# Mutating a nanobody against a putative pre-16S rRNA nuclease

A tryptophan in a surface loop is the landmark of this site on a putative pre-16S rRNA nuclease from Clostridia. A short strand follows it, and helices bearing both hydrophobic and charged side chains complete the surface that our nanobody faces.

Target sequence: MRILGLDIGEKRIGIALSDPLGWTAQSLKTLERRGIKSDLMEIIKIINEHNIEKIVVGLPKNMNGSLGPASEKVMRFCEKLKEKTDKEIVFEDERLTTMQAERILIDADMSRKKRKGVIDSVAATFILQSYLDRNRKI

Starting nanobody: ELQLVESGGGLVQAGGSLTVSCAASGRTFSIYIMGWSRQAPGKERELVAVIDSDGRSKYADTVKGRFTISRDNAKNTLYLQMNSLKPEDTAMYYCAAALRGIGGFSYWGQGTQVTVSG

The predicted pose of the binder on its target:
Amino acid sequence: MRILGLDIGEKRIGIALSDPLGWTAQSLKTLERRGIKSDLMEIIKIINEHNIEKIVVGLPKNMNGSLGPASEKVMRFCEKLKEKTDKEIVFEDERLTTMQAERILIDADMSRKKRKGVIDSVAATFILQSYLDRNRKI
Amino acid sequence: ELQLVESGGGLVQAGGSLTVSCAASGRTFSIYIMGWSRQAPGKERELVAVIDSDGRSKYADTVKGRFTISRDNAKNTLYLQMNSLKPEDTAMYYCAAALRGIGGFSYWGQGTQVTVSG
């Protein structure tokens, strides 16, 4: 069983998937948003295709930890998603930035071309990886 | 860029033991999550063991109790000790690496063949 990570943005939804052992998060795809109904149908398709057991959604809180308009939009999206699936949805506090992700890629000596290819779904992988790290059982 | 080269594969009789190794070159080995995957003819690739930068590990049920993953960060080397080998363990064994939070296993070696006879 796999765990799905979602980074729900205004124009795009980043989608990540756990490895079969639940140790790493990897990018699955970036979905261009075309409207709530279409977006939900694509996510439900992915849930069924990958036998997802749990959905982790990033919650883009303000820097002071308070909820803002972006968090409210994500929550409203997830209320609609709950109407379409019985899979558990959990929220993960989104503290990672593109700058932090870029620094990791630079420290790993990744080419600028490869970094560009990864950046589009980095938020979803960081969201899911943070959940996996906190919930790893030894 | 991280490069991975496996070694130590070969022919072994059922019930025997074998250790495969993976030498890493490039920048900092210690920041990577490491793993071993295998692919037998006609089968899908299977992730069999993973180990994080702190040495914590997890195994697929198919190999749990028989295989041990370990790493030596000073030598930039990953190991897979395989005991009580069975003919169904025959496969090409691949070393893999992932950066935490960036993506899954994105760096792969060329593989080393393990053949279990008997």
């Amino acid at each position: 069983m796999r765990i799905l990570g979602l980074d729900i943005g205004e124009k795009r939804i980043g989608i990540a998937l756990s490895d079969p052992l639940g140790w790493t998060a990897q990018s699955l795809k970036t979905l261009e948003r075309r409207g709530i109904k279409s977006d939900l149908m694509e996510i439900i398709k992915i849930i069924n295709e990958h036998n997802i057991e749990k959905i982790v959604v990033g919650l883009p809180k303000n820097m002071n930890g308070s909820l803002g308009p972006a968090s409210e939009k994500v929550m409203r999206f997830c209320e609609k998603l709950k109407e379409k699936t019985d899979k558990e949805i959990v929220f993960e506090d989104e503290r990672l930035t593109t700058m932090q992700a870029e620094r990791i890629l630079i420290d790993a000596d990744m080419s600028r071309k490869k970094r560009k290819g990864v950046i589009d779904s980095v938020a979803a992988t960081f969201i899911l990886q943070s959940y996996l790290d906190r919930n790893r059982k030894i | 860029e991280l490069q991975l080269v496996e070694s130590g594969g070969g022919l072994v009789q059922a019930g025997g033991s074998l250790t495969v190794s993976c030498a890493a070159s490039g920048r900092t080995f210690s920041i990577y999550i490491m793993g071993w995957s295998r692919q037998a003819p006609g089968k899908e690739r299977e992730l069999v063991a993973v180990i994080d930068s702190d040495g914590r590990s997890k195994y697929a049920d198919t190999v749990k109790g028989r295989f041990t993953i370990s790493r030596d960060n000073a030598k930039n080397t990953l190991y897979l000790q395989m005991n009580s080998l069975k003919p169904e363990d025959t496969a090409m064994y691949y070393c893999a690496a992932a950066l935490r939070g960036i993506g899954g296993f994105s760096y792969w070696g060329q593989g080393t063949q393990v053949t279990v006879s008997g």

At the start, the binder's CDR2 residues V50 and K58 rest against that tryptophan, W23, while CDR3 spans the target's strand at T24 and A25 and the helices around I104 and F126. Each step mutates the baseline, the best design so far. All structures and outcomes are computed rather than measured, with gains and losses reflecting how a structure predictor rates each variant's interface.

## Step 1: R100→Y

With R100→Y in CDR3, predicted affinity increases. The arginine lies against the target's Q129 and forms a salt bridge with D133, whereas the tyrosine leans on the target's I104. Nearby, binder A98 gains contact with target T24, and G101 gains a backbone hydrogen bond with target A25 while losing one to T125. The new hydrophobic contact and this rearrangement may together outweigh the lost salt bridge. The variant becomes the baseline.

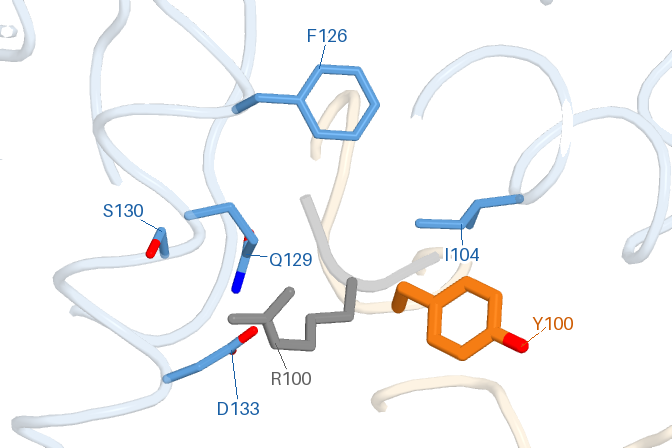
R100→Y beside target I104, F126, Q129 and D133, with the old side chain in gray, the new one in orange and target residues in blue. These views use one predicted model apiece and draw its polar contacts as dashes; the description keeps to bonds found in a majority of the models.

## Step 2: Y59→E + Y100→R

The variant Y59→E + Y100→R ranks higher and is carried forward. R100 recovers its contact with target Q129 and its salt bridge to D133, while position 59 in CDR2 only grazes target L21 with either side chain. The design now differs from the start by Y59→E alone, so the glutamate accounts for the net gain, although its own contacts do not explain why.

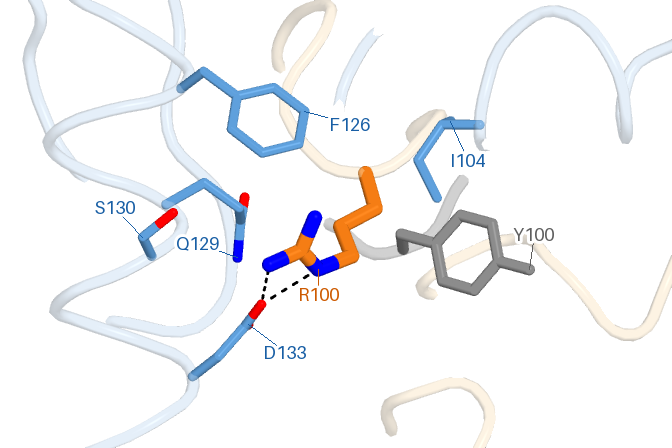
Y100→R with target I104, F126, Q129 and D133.

## Step 3: G104→S

G104→S is predicted to destabilize the complex greatly, and it is dropped. The CDR3 glycine skims the target's strand from T24 to Q26. Serine presses against Q26, while binder I33 loses target W23 and binder A98 loses target T24. Glycine lets a backbone approach a surface closely, so even a small side chain here may push neighbouring residues out of place.

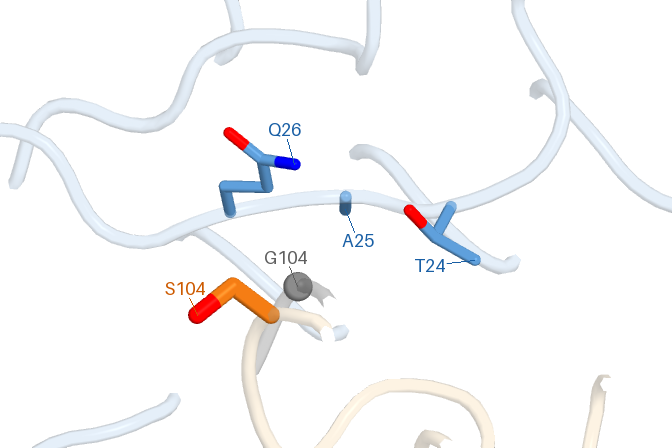
G104→S beside target T24, A25 and Q26.

## Step 4: S53→G + G103→Y

After S53→G + G103→Y, the modelled interface improves greatly, and both mutations join the baseline. Position 53 in CDR2 has no lasting target contact before or after. In CDR3, G103 brushes target A25 and Q26, whereas Y103 lightly reaches A25, M110, K114 and V118.

The firmer gains lie elsewhere: binder T28 hydrogen-bonds to the backbone of target D107, I31 meets target I104, and I102 meets target V122. This suggests that the loops settle better against the helices, though neither mutation can be credited separately.

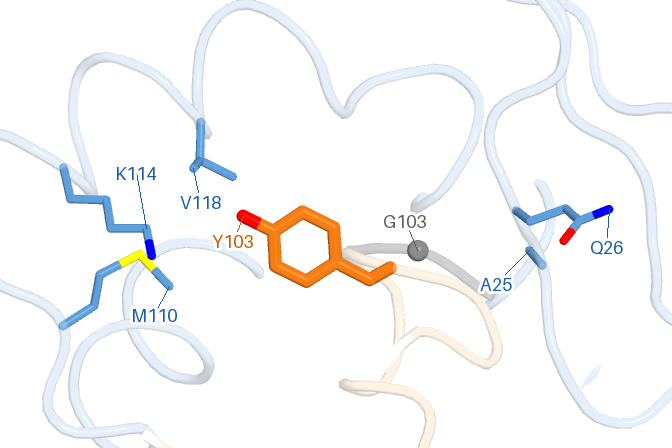
G103→Y among target A25, Q26, M110, K114 and V118.

## Step 5: D52→T + R100→Y

Predicted affinity decreases sharply with D52→T + R100→Y. Binder D52, in CDR2, forms a salt bridge with target R136, but threonine finds no steady partner. Y100 touches target I104, F126 and Q129 and gives up the bridge to D133. Losing these charge pairs is a plausible cause, though this step cannot divide the blame. The baseline stays.

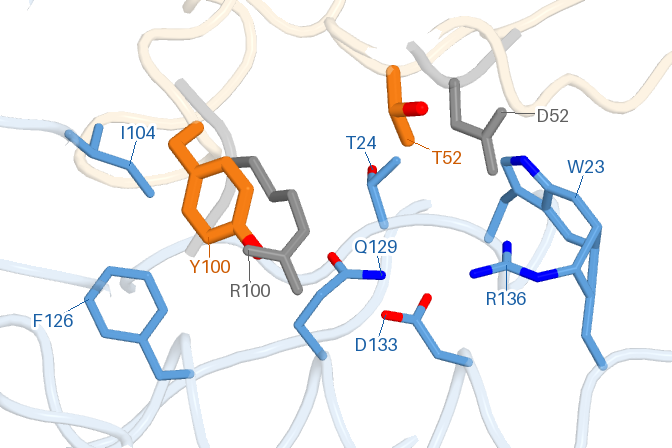
D52→T + R100→Y with target W23, I104, F126, D133 and R136.

## Step 6: T28→H + K58→T

T28→H + K58→T ranks lower and is set aside. In CDR1, H28 spreads across target D107, A108 and D109, trading the hydrogen bond with D107's backbone for one with D109. T58 keeps the lysine's contact with target W23, adds a hydrogen bond to it and reaches I138. However, binder D52 loses its salt bridge, I31 loses target I104 and I33 loses W23. The local gains seem not to cover the losses elsewhere.

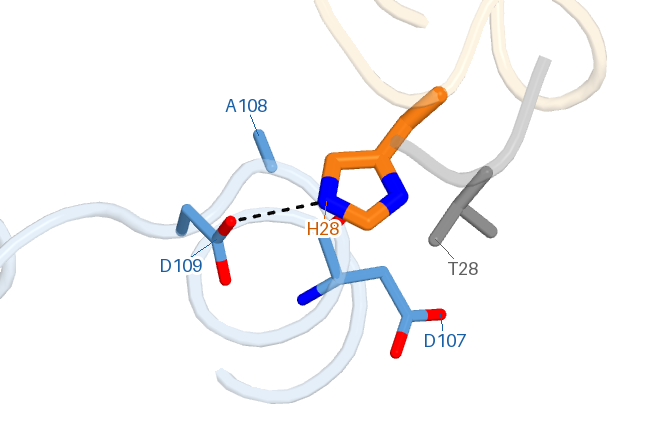
T28→H beside target D107, A108 and D109.

## Step 7: R56→Y + R100→I

With R56→Y + R100→I, the modelled interface deteriorates severely, and neither mutation is kept. In the baseline both arginines engage target D133, R56 of CDR2 by bonding to its backbone and R100 by pairing with its charge. The variant cannot be placed reliably on the target, so its contacts are unknown. Removing both positive side chains probably leaves the aspartate poorly served.

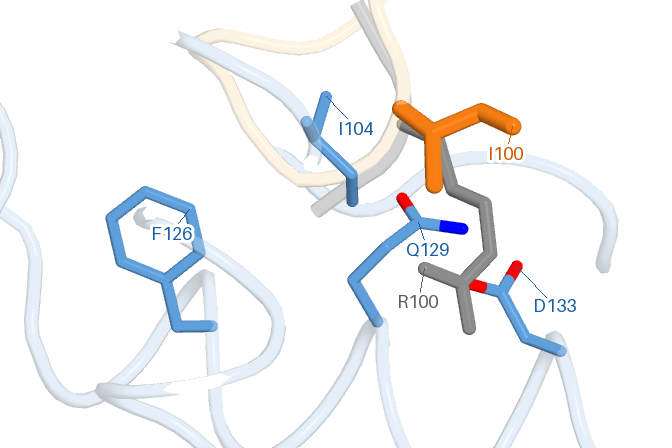
R100→I with target I104, F126, Q129 and D133.

## Step 8: I102→V + G104→V

The CDR3 pair I102→V + G104→V ranks far lower and is discarded. Binder I102 nestles among target A101, L105, V122 and F126, and G104 shares a backbone hydrogen bond with target A25. No dependable arrangement emerges for the variant. Valine may underfill the hydrophobic patch at one position, crowd the strand at the other, or do both.

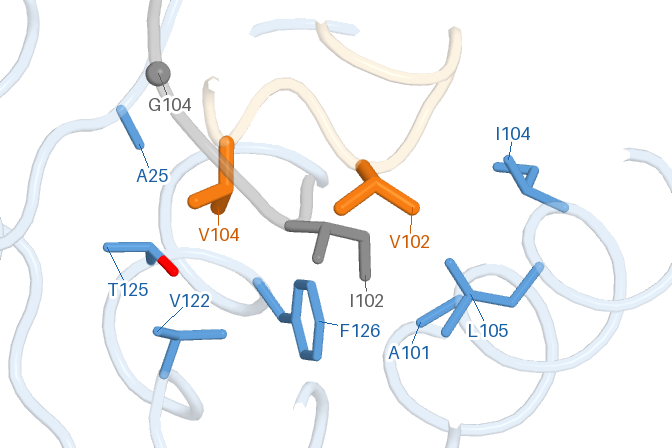
I102→V + G104→V with target A25, A101, L105, V122 and F126.

## Step 9: I31→M + V50→I

I31→M + V50→I brings a large decrease in predicted affinity, leaving the baseline unchanged. In CDR1, M31 retains the isoleucine's contacts with target D107 and A108 but not I104. I50 touches target L21 and W23 just as valine does. Binder T28 also lets go of target D107, and I33 of W23. Both swaps preserve hydrophobic character, so side-chain shape appears to matter in at least one of these places.

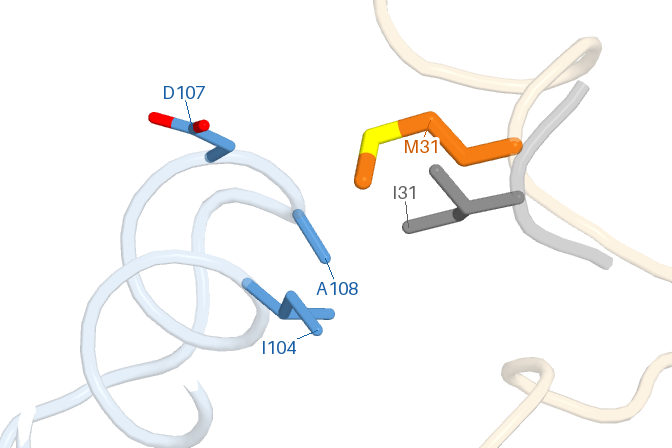
I31→M beside target I104, D107 and A108.

## Step 10: V50→R

V50→R is predicted to destabilize the complex strongly and is not adopted. The valine sits against target L21 and W23, a nonpolar surface suited to a compact hydrophobic residue. The variant's position on the target is uncertain, but a long, charged arginine would probably be hard to fit and costly to bury here.

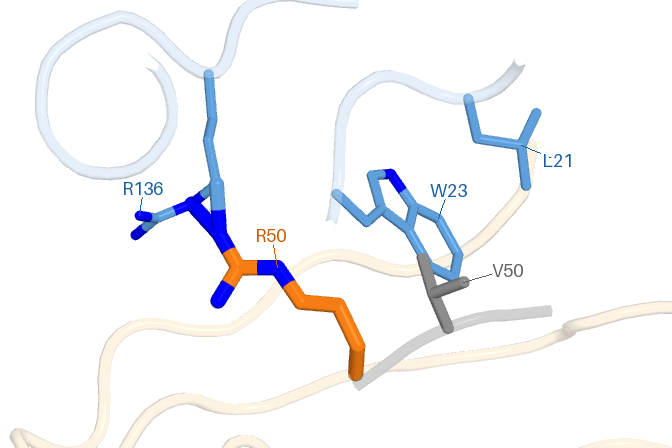
V50→R with target L21, W23 and R136.

## Step 11: R56→Q

Under R56→Q, predicted affinity decreases. Binder R56 lies close to target R136, so removing a like charge might look helpful. Yet glutamine keeps only the hydrogen bond from its own backbone to target W23, losing both the contact with R136 and the bond to D133's backbone. Those interactions apparently outweigh any repulsion, and the arginine stays.

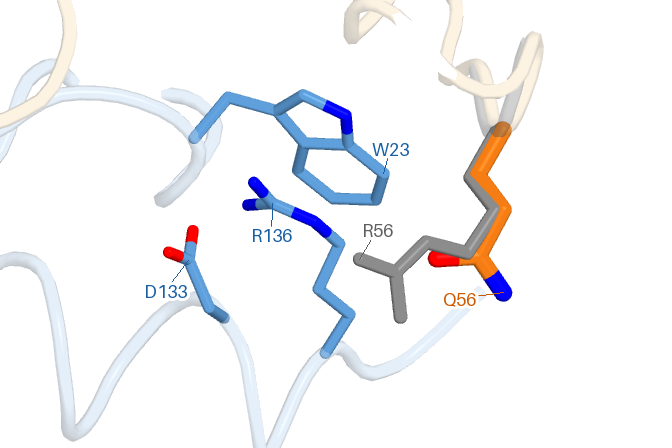
R56→Q near target W23, D133 and R136.

## Step 12: D52→T

On its own, D52→T ranks far lower. Threonine touches target W23 in place of the aspartate's salt bridge with R136, and binder R56 loses its backbone hydrogen bond to W23. This half of step 5 is therefore enough for a large predicted loss, probably because target R136 favors an acidic partner. D52 is retained.

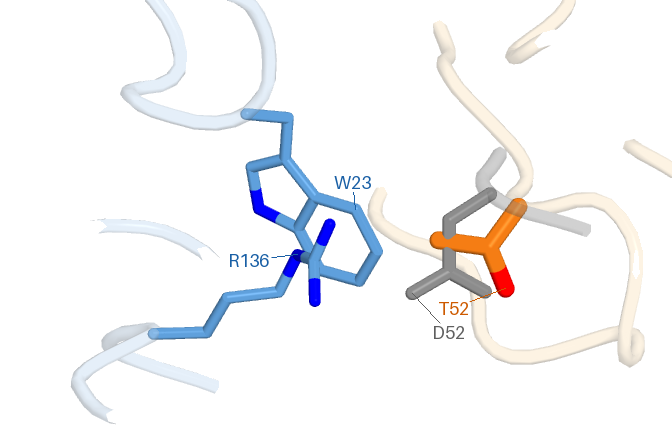
D52→T beside target W23 and R136.

## Step 13: K58→V + G104→F

The modelled interface deteriorates sharply with K58→V + G104→F, so the baseline stands. The original residues supply a contact with target W23 and a backbone bond with target A25, respectively, and the variant yields no trustworthy structure to compare. Every variant that replaces binder G104 has fared far worse, consistent with a lack of room along the strand, although only serine is tested alone.

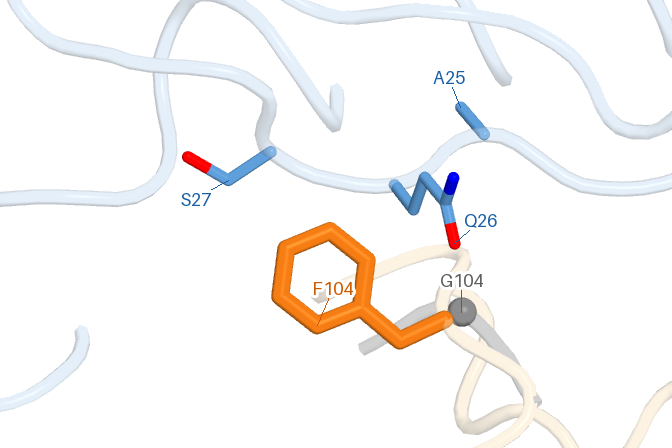
G104→F, overlaid on the baseline's pose, with target A25, Q26 and S27.

## Step 14: F105→K

Predicted affinity decreases steeply with F105→K, which is rejected. The CDR3 phenylalanine covers target T24, a residue also touched by binder I33 and A98. Where the lysine variant sits is unresolved, but a flexible, charged chain is probably a poor substitute for a flat ring in this cluster.

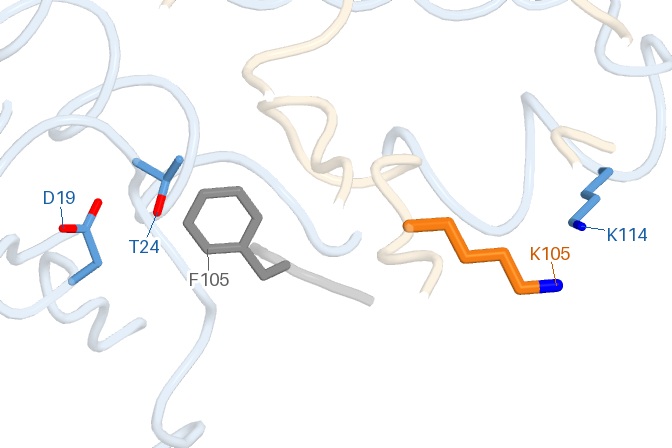
F105→K, overlaid on the baseline's pose, with target D19, T24 and K114.

## Step 15: R100→Y

Applied to the present baseline, R100→Y ranks far lower and is not kept. Tyrosine gives up the salt bridge but spreads over target Q100, A101, I104, F126, Q129 and D133, hydrogen-bonding to Q100. Meanwhile binder T28 loses target D107, and I31 loses target I104.

The same mutation helps in step 1, before those CDR1 contacts have formed. One reading is that tyrosine is useful while target I104 is available, but disruptive once I31 rests there. A mutation's value depends on its background.

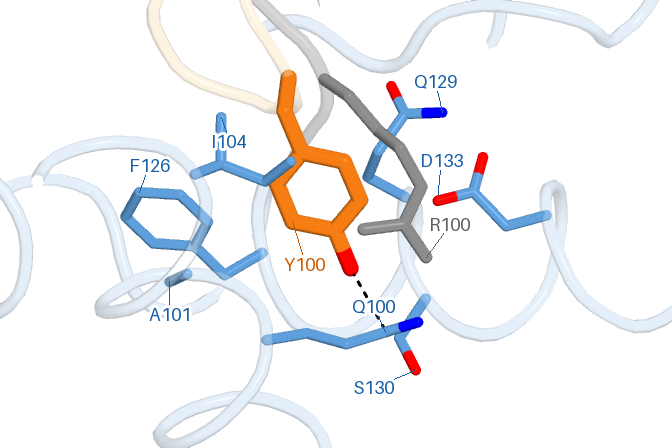
R100→Y among target Q100, A101, I104, F126, Q129 and D133.

## Step 16: T28→N + Y103→G

T28→N + Y103→G is predicted to destabilize the complex, and the baseline holds. N28 preserves the hydrogen bond to target D107's backbone but lacks threonine's snug contact with that residue. G103 gives up the tyrosine's light touches on target M110, K114 and V118, and binder I31 again leaves target I104. This fits a useful role for Y103 without isolating it.

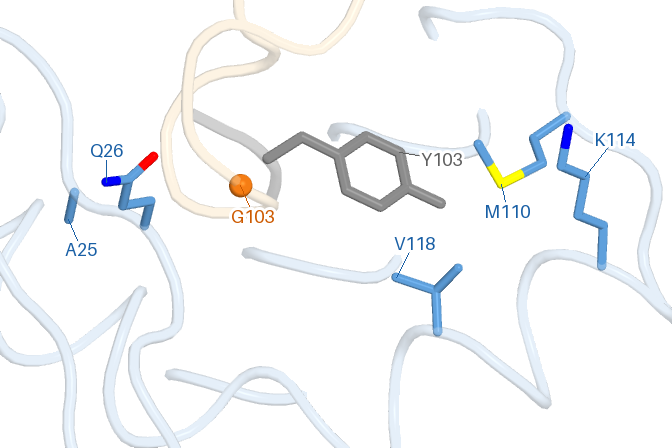
Y103→G with target A25, Q26, M110, K114 and V118.

## Step 17: E59→Y

With E59→Y, the modelled interface deteriorates, so the glutamate remains. E59 has no persistent target contact, and tyrosine merely grazes target L21. Elsewhere, binder R100 sits closer against target D133, but R56 loses its bond to that residue's backbone and I31 loses target I104. The result agrees with step 2 and suggests an indirect effect.

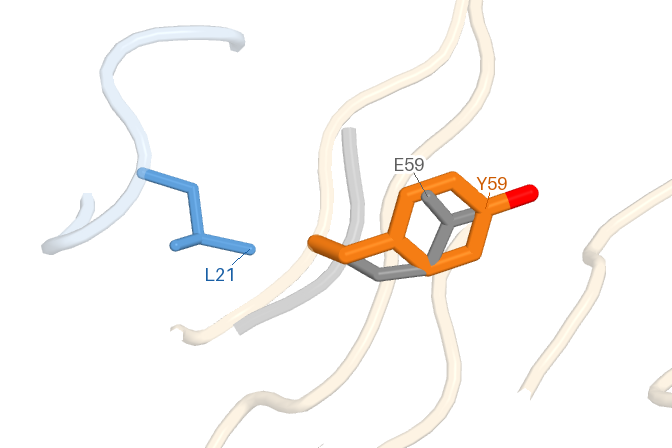
E59→Y near target L21.

## The resulting design: S53→G + Y59→E + G103→Y

The best design is the baseline established in step 4. It ranks far higher than the start, and its interface is predicted with confidence.

Final sequence: ELQLVESGGGLVQAGGSLTVSCAASGRTFSIYIMGWSRQAPGKERELVAVIDGDGRSKEADTVKGRFTISRDNAKNTLYLQMNSLKPEDTAMYYCAAALRGIYGFSYWGQGTQVTVSG

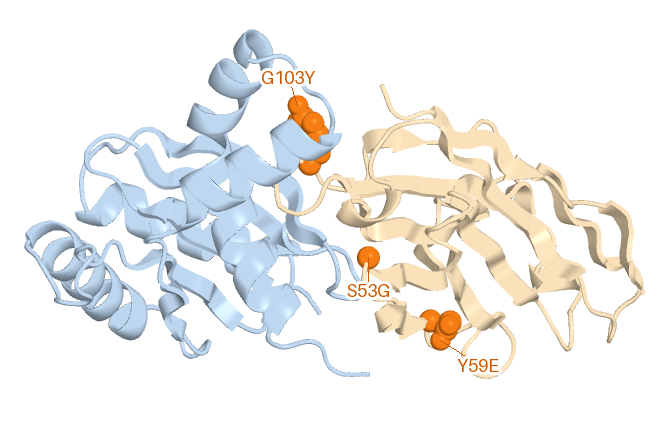
The whole complex, with the target in pale blue, the binder in pale orange and the changes S53→G + Y59→E + G103→Y as orange spheres.

## What this target wants from a binder

The predictions favor well-fitted hydrophobic side chains in two regions. Binder I33, L47, V50 and F105 cover the target's L21, W23 and T24, while binder I31, L99 and I102 cover the helical surface around target I104, A108 and F126. The contact between binder I31 and target I104 is worth watching, since it disappears in every reliably placed variant after step 4, though it may be a symptom of good fit rather than its cause.

Around these regions, the predictions favor matched polar partners: an acidic D52 for target R136, arginines at 56 and 100 for target D133, and T28 for the backbone of target D107. Binder G101 and G104 bond backbone to backbone with target F126 and A25. E59 and the pairing of G53 with Y103 are also preferred, despite making little direct contact.

The modelled results argue against adding a side chain at binder position 104, placing a positive charge at 50 or 105, or giving up either salt bridge in this design. They also caution against trusting a mutation for its new local contacts, which can come at the expense of another loop's fit.